The target is a 3-dehydroquinate synthase N-terminal domain-containing protein from the Bacteroidota/Chlorobiota group.

Target sequence: MRNITIESNNGSFNYSIISSIEGVIGKIEGIANSNSCFYILDSNVHKIYHDQFKHLFNEKNCFVLNATEEYKSFESIYKIYDFLLENNADRSSYIIVIGGGITGDTGSFAASTFMRGTRLIHVPTTLLAMVDSSIGGKTGVNYKKYKNFIGSFYEPEQVITSSKFLSTLKQEDVLSGMGEVLKYALIDSNFFDYCYSRLDGSLDLPEDDLLYLIGKSAQIKTMS

Starting minibinder: MDEEEEEERFIDAVLAIFESYLEELKEEVDEDDEELKKIVDRLEKLLEAFLNMKSKDQRLNWAQLLYYAFGDDLDDFIDEIIEVIEEIREEEKR

In silico complex, binder last:
């Protein structure tokens, strides 16, 4: 496990990178034991990881979001509001957003606006979400032809992820995330040297290397 | 055109675009901008690594990495790097 403190304009929060999905679930269970929790779940994560997560979820606490650009929209936001309202979410409730950038941006926008803000946790499941979209507090949806046009800046109380989410990514999603990692490597000499010796577009790395790659990328993103 | 020929054309196109933009960036870099010079050096190392790869599979993986890093527009990638440098420069002045 690797823990990073992310500094922001509104204080600081923890970013936990865990080497198992069981570890992610354990952290979520720790929060859920003492708090009301609602999950905004990426449809791809639901499809792939159903058996591992299913004991956390029921129809009253989990909303499955279609993880395509078409559904990064106010239509989805209104459905999330209905879900939260119907199930008695309030300002003290945690909204736990589990997925890639589409689910992250959409779910966190809903969390930022429902009752003028609820308690947000990100669980990024794609490399790009781990190193980019879960950091900086950008939330939002598309409007007409304009991508990411309506949104807010709303930082989570924490980010919880696992390097194991990378093992089921499509090659396209691996390359998209590694492209962002490459951008961070170009501005930090030590990280460039690390990545340069490993640049082949693959995430077939020892576990400690994956934790370092994700964590260092997130740290550099925070400083930019 | 078969799949192997398409892959070679893709590799060649990415390489040509990357070389062209790197040369343009080198002409635009301020001699006094040490951080931008470091980034140019790193881009040159990436180009050298690409040119030295022996297997087509390695070259394809590299080309795909660069393509996904830049999306469809290498100019946007270079502009983003320049913005990051300028933010670092502003942080150092504080």
């Amino acid at each position: 496990m690797r823990n990073i403190t992310i500094e922001s304009n509104n204080g600081s929060f923890n970013y936990s990178i865990i080497s198992s999905i069981e570890g992610v679930i354990g952290k979520i269970e720790g929060i859920a034991n003492s708090n009301s929790c609602f999950y905004i779940l990426d449809s791809n994560v639901h499809k792939i990881y159903h058996d591992q997560f299913k004991h956390l979820f029921n129809e009253k606490n989990c909303f499955v979001l279609n993880a395509t650009e078409e559904y990064k929209s106010f239509e989805s936001i209104y459905k999330i509001y209905d879900f939260l309202l119907e199930n008695n979410a309030d300002r003290s409730s945690y909204i736990i957003v589990i997925g890639g950038g589409i689910t992250g941006d959409t779910g966190s926008f809903a969390a930022s606006t429902f009752m003028r803000g609820t308690r947000l946790i990100h669980v990024p499941t794609t490399l790009l979400a781990m190193v980019d979209s879960s950091i900086g507090g950008k939330t939002g949806v598309n409007y007409k032809k304009y991508k990411n046009f309506i949104g807010s800046f709303y930082e989570p109380e924490q980010v919880i992820t696992s390097s194991k989410f990378l093992s089921t990514l499509k090659q396209e999603d691996v390359l998209s995330g590694m492209g962002e990692v490459l951008k961070y490597a170009l501005i930090d000499s030590n990280f460039f040297d690390y990545c340069y010796s490993r640049l082949d577009g693959s995430l077939d790395l020892p576990e400690d290397d994956l934790l370092y790659l994700i964590g260092k990328s997130a740290q550099i993103k925070t400083m930019s | 055109m078969d799949e192997e020929e398409e892959e070679e054309r893709f590799i060649d196109a990415v390489l040509a675009i990357f070389e062209s933009y790197l040369e343009e960036l080198k002409e635009e870099v301020d001699e006094d901008d040490e951080e931008l010079k470091k980034i140019v050096d790193r881009l040159e190392k990436l180009l050298e690594a690409f040119l030295n790869m022996k297997s087509k599979d390695q070259r394809l993986n590299w080309a795909q990495l660069l393509y996904y890093a830049f999306g469809d527009d290498l100019d946007d990638f270079i502009d983003e790097i320049i913005e990051v440098i300028e933010e670092i420069r502003e942080e150092e002045k504080r």

Every structure and binding outcome here is computed, not measured.

## Step 1: A49K/W62F

Does A49K/W62F leave the binder holding the target better or worse than the starting design? Better, by prediction, so this becomes the current lead. In helix 2, A49 only rests against target Y196, whereas K49 lies along Y196 and L199 and hydrogen-bonds to their backbones. In helix 3, F62 keeps little of W62's contact with target L199. The lysine's reach plausibly helps, though neither mutation is tested alone.

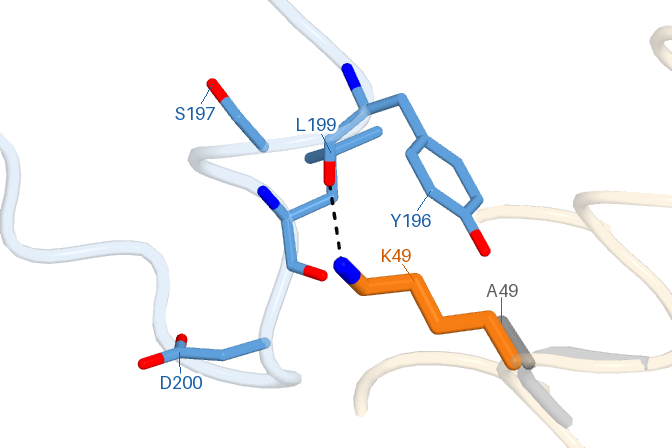
A49K beside target Y196 and L199, with the old side chain gray, the new orange and target residues blue. Here and below, any dashes link polar atoms that lie close in one sampled model; the text goes by what most predictions agree on, which may be fewer bonds.

## Step 2: A69L/I81M

Does A69L/I81M help or harm predicted binding? Neither, really, and the lead stays. In helix 3, L69 adds packing against target K183 and L186 but gives up G179 and a backbone hydrogen bond to K183, perhaps an even trade. M81 in helix 4 only grazes the target.

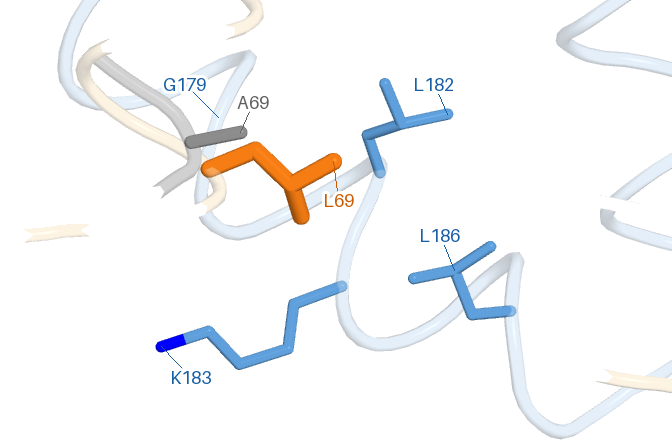
A69L with target G179, L182, K183 and L186.

## Step 3: L65E/E80K

Does L65E/E80K leave affinity intact? No, predicted affinity drops sharply, and the pair is discarded. L65 in helix 3 sits among target M178, L182 and L199; glutamate touches L175 and M178, bringing charge onto a greasy surface. In helix 4, E80K removes a salt bridge to target K183. Either change could be costly.

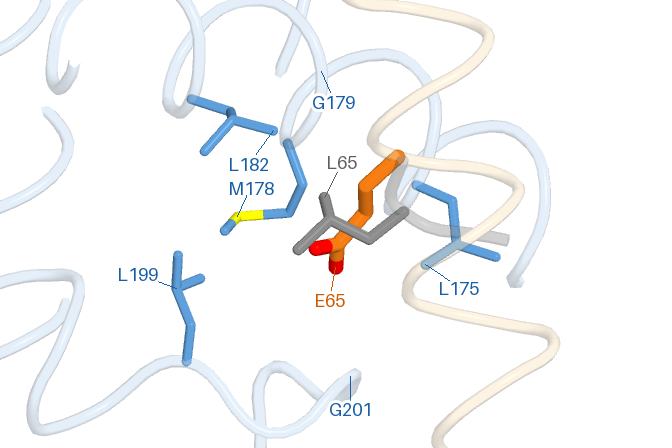
L65E with target L175, M178, L182 and L199.

## Step 4: K56P/Q58K/F77Y

Does K56P/Q58K/F77Y damage the interface? No, modelled binding likely holds, and the lead is unchanged. In helix 3, Q58K exchanges a hydrogen bond to the backbone of target D200 for a salt bridge with its side chain. Binder position 56 has no lasting contact either way, and F77Y in helix 4 loses only a glancing touch on target L186.

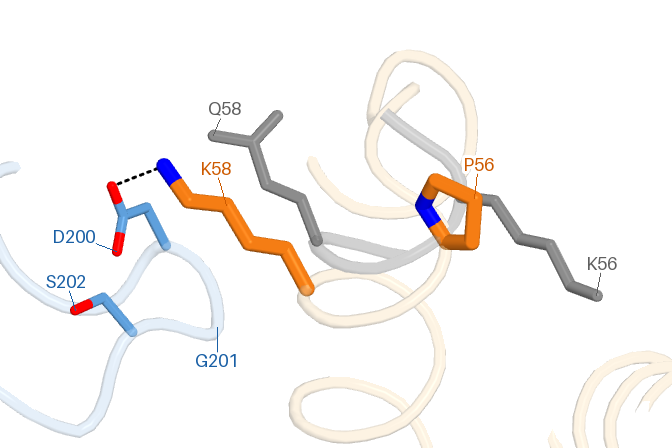
Q58K and K56P with target D200 and G201.

## Step 5: K38R/K45R/L46F

Is K38R/K45R/L46F, all in helix 2, harmful or helpful? Harmful, the prediction suggests, so it is dropped. R38 loses a faint contact with target S189, and R45 loses target Y196. F46 reaches more of the target than leucine does, but binder L65 loses target L182 and L199, so the ring may crowd its neighbour.

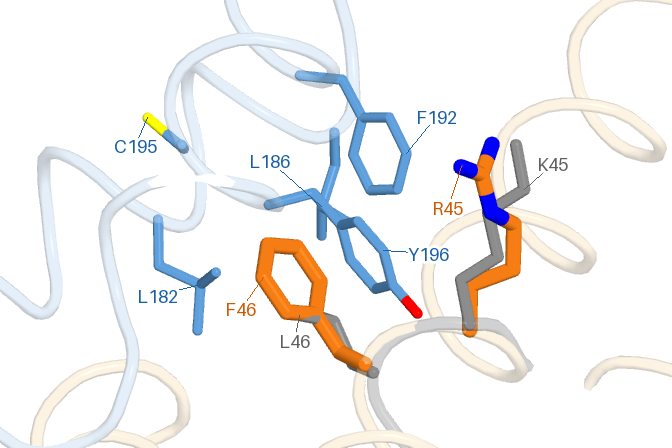
L46F and K45R with target L182, L186, F192 and Y196.

## Step 6: I39V/Q58K/A69M

Is binding preserved, improved or reduced following I39V/Q58K/A69M? Improved, as computed, and all three join the lead. V39 in helix 2 settles against target L186, and K58 again pairs with target D200. M69 packs against target K183 and L186 while keeping G179 and L182. Flexible methionine may fit better than the branched leucine of step 2, but its share is not isolated.

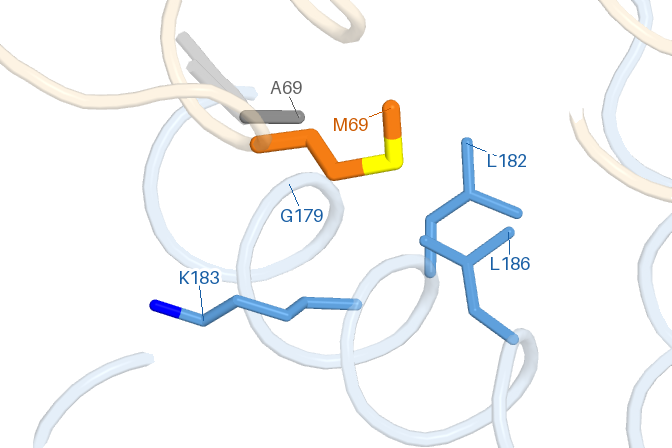
A69M with target G179, L182, K183 and L186.

## Step 7: R42H/E92K

Does R42H/E92K bind better or worse than the current lead? Better, according to the model, and both mutations are kept. In helix 2, H42 retains arginine's packing and its hydrogen bond to the target L186 backbone, but loses the one to S189. Position 92 in helix 4 stays off the interface. These contacts do not explain the gain, though new packing by binder V39, I81 and V84 may contribute.

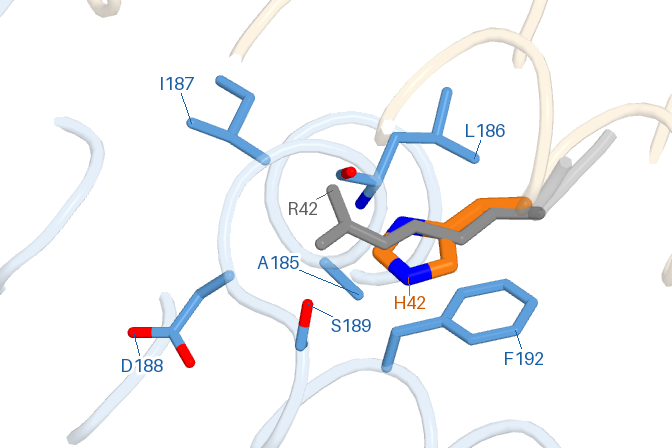
R42H with target L186, S189 and F192.

## Step 8: A16S/D76E/F77Y

Does A16S/D76E/F77Y help or harm? It harms predicted binding and is set aside. Binder positions 16 and 76 make no lasting target contact. F77, unlike in step 4, now rests against target K183 and L186, so tyrosine, which holds neither, has more to lose.

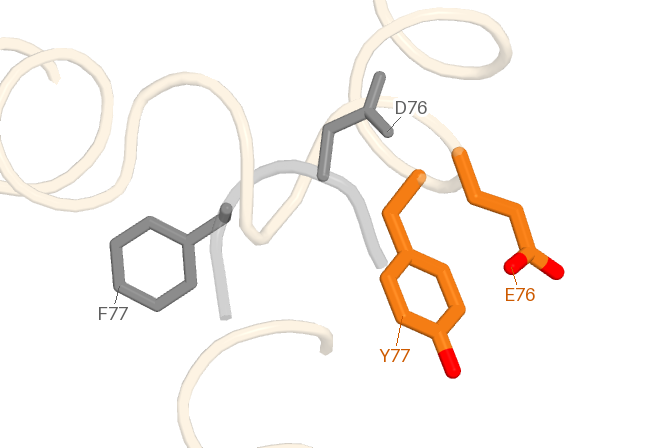
F77Y and D76E, with the old binder overlaid on the new pose and no target residue near enough to draw.

## Step 9: D75N/F77Y

Is affinity intact after D75N/F77Y? No, it is expected to drop, so the lead stands. Binder position 75 is off the interface, and Y77 again loses target K183 and L186. As in step 8, binder V39 and K49 lose target I187 and D200, respectively. The repetition points toward tyrosine's added hydroxyl without proving it responsible.

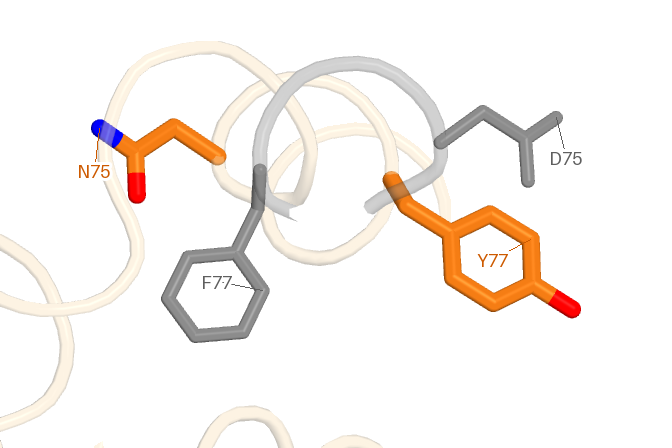
F77Y and D75N, with the old binder overlaid on the new pose and no target residue within drawing range.

## Step 10: F18A/L43I/L65M

Does the interface suffer from F18A/L43I/L65M? No, predicted binding likely holds, and the lead remains. Binder position 18 has no steady contact, and I43 in helix 2 keeps target L186. M65 trades target L182 and L199 for L175, just as E65 does, suggesting that those lost contacts alone do not explain step 3.

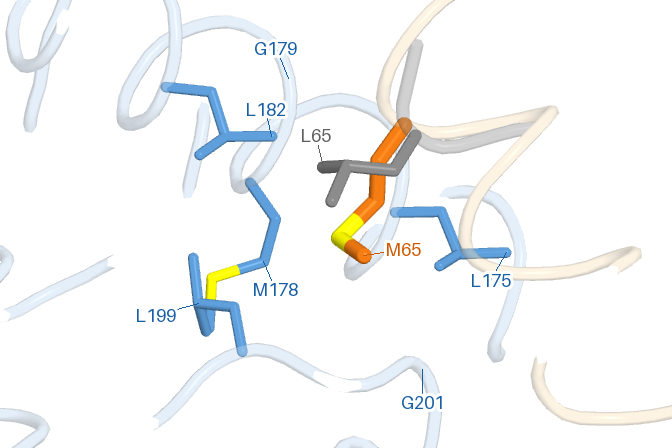
L65M with target L175, M178, L182 and L199.

## Step 11: K38S/V39F/N61P

Is K38S/V39F/N61P harmful or helpful? Apparently harmful in the model, so it is not kept. S38 gains a hydrogen bond to target S189, but bulky F39 loses target I187. P61 forfeits asparagine's hydrogen bonds to target Q171 and the G201 backbone, and proline may also strain helix 3.

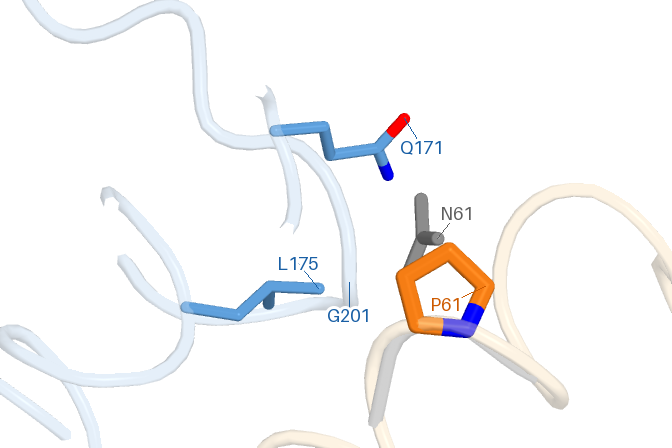
N61P with target Q171, L175 and G201.

## Step 12: L43A/L46V/V84K

Does L43A/L46V/V84K preserve, improve or reduce binding? It greatly reduces predicted binding and is rejected. The shortened A43 scarcely reaches target L186, and V46 loses target L182. In helix 4, V84 nestles among target Y184, I187, M223 and S224; lysine keeps only I187 and adds a hydrogen bond to the K221 backbone. Thinner hydrophobic packing across both helices is a likely cause.

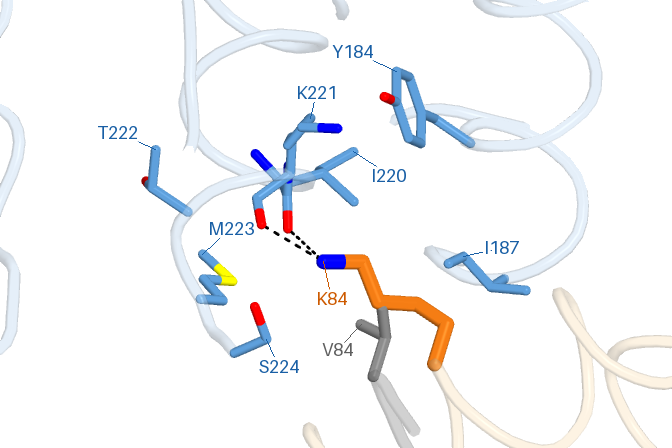
V84K with target Y184, I187, K221 and M223.

## Step 13: K49M/F77Y/I88K

Is binding better or worse with K49M/F77Y/I88K? Worse, by prediction, leaving the lead in place. M49 lies against target Y196 and L199 but lacks the amine that bonds to their backbones. Y77 again disengages, and I88K in helix 4 loses target M223, so the blame cannot be assigned to one mutation.

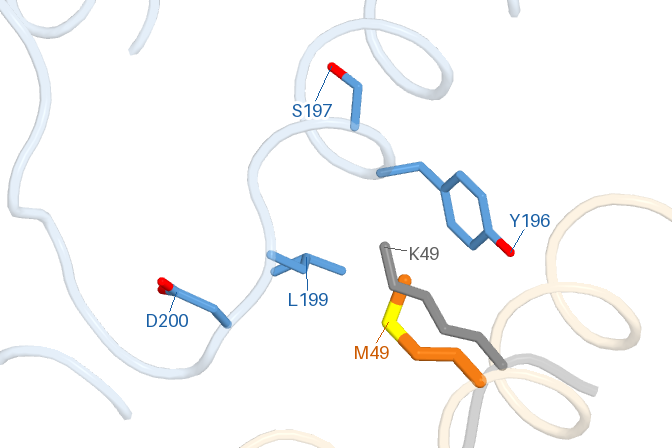
K49M with target Y196, L199 and D200.

## Step 14: L43I/K49F/L66F

Does L43I/K49F/L66F help or harm? It harms computed binding and is left behind. I43 keeps target L186, and F66 in helix 3 meets target L182 more fully. But F49, like M49, loses the backbone hydrogen bonds, and binder K58 again loses its salt bridge to target D200. Added packing seems a poor substitute for these polar links.

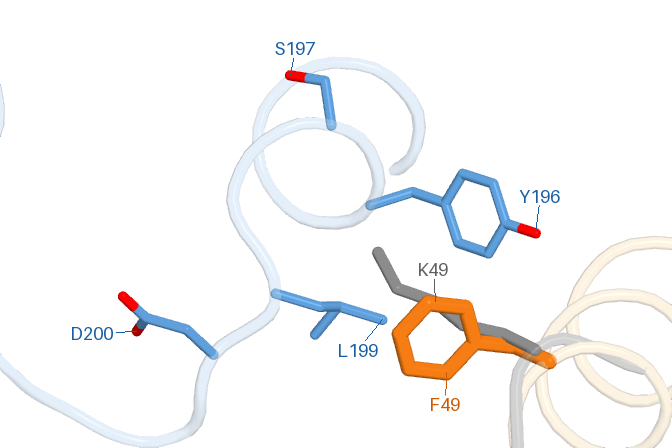
K49F with target Y196, L199 and D200.

## Step 15: L65W/I81Q/I88F

Does L65W/I81Q/I88F leave affinity intact? No, modelled affinity falls, and the lead is retained. W65 extends leucine's contacts to target L175 and G201. However, Q81 loses target K183 and I187, F88 loses target M223, and binder F77 loses its packing too. A loosened helix 4 may outweigh the tryptophan's wider reach.

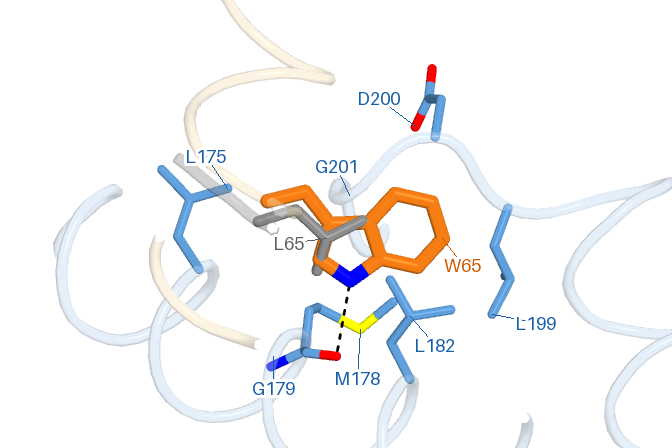
L65W with target L175, M178, L182, L199 and G201.

## What the target wants

The best design comes from step 7. It carries I39V/R42H/A49K/Q58K/W62F/A69M/E92K and is predicted to bind far better than the start.

Final sequence: MDEEEEEERFIDAVLAIFESYLEELKEEVDEDDEELKKVVDHLEKLLEKFLNMKSKDKRLNFAQLLYYMFGDDLDDFIDEIIEVIEEIREEKKR

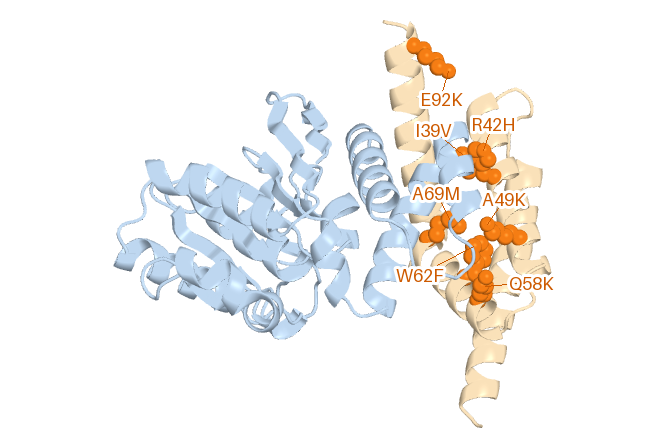
The final complex, with the target pale blue, the binder pale orange and side chains that differ from the start as orange spheres.

The predictions favor medium-sized hydrophobic side chains over target M178, L182, L186, I187 and F192, supplied by binder V39, L43, L46, L65 and M69. Isoleucine at 43 and methionine at 65 appear tolerated. Binder F77, I81, V84 and I88 extend this packing toward target Y184 and M223.

Around that core, they favor polar anchors: binder H42, K49 and N61 hydrogen-bond to the target backbone, K58 pairs with target D200, and E80 with target K183 and K221.

Because mutations come in groups, each warning is an inference. The predictions disfavor charge at binder positions 65 and 84, charge reversal at 80, hydrophobic replacements for K49, proline at 61, shrinking 43 and 46, and tyrosine at 77 once phenylalanine packs there. Designs with aromatics at 39, 46, 65 or 88 also fare worse, even when the larger side chain touches more of the target.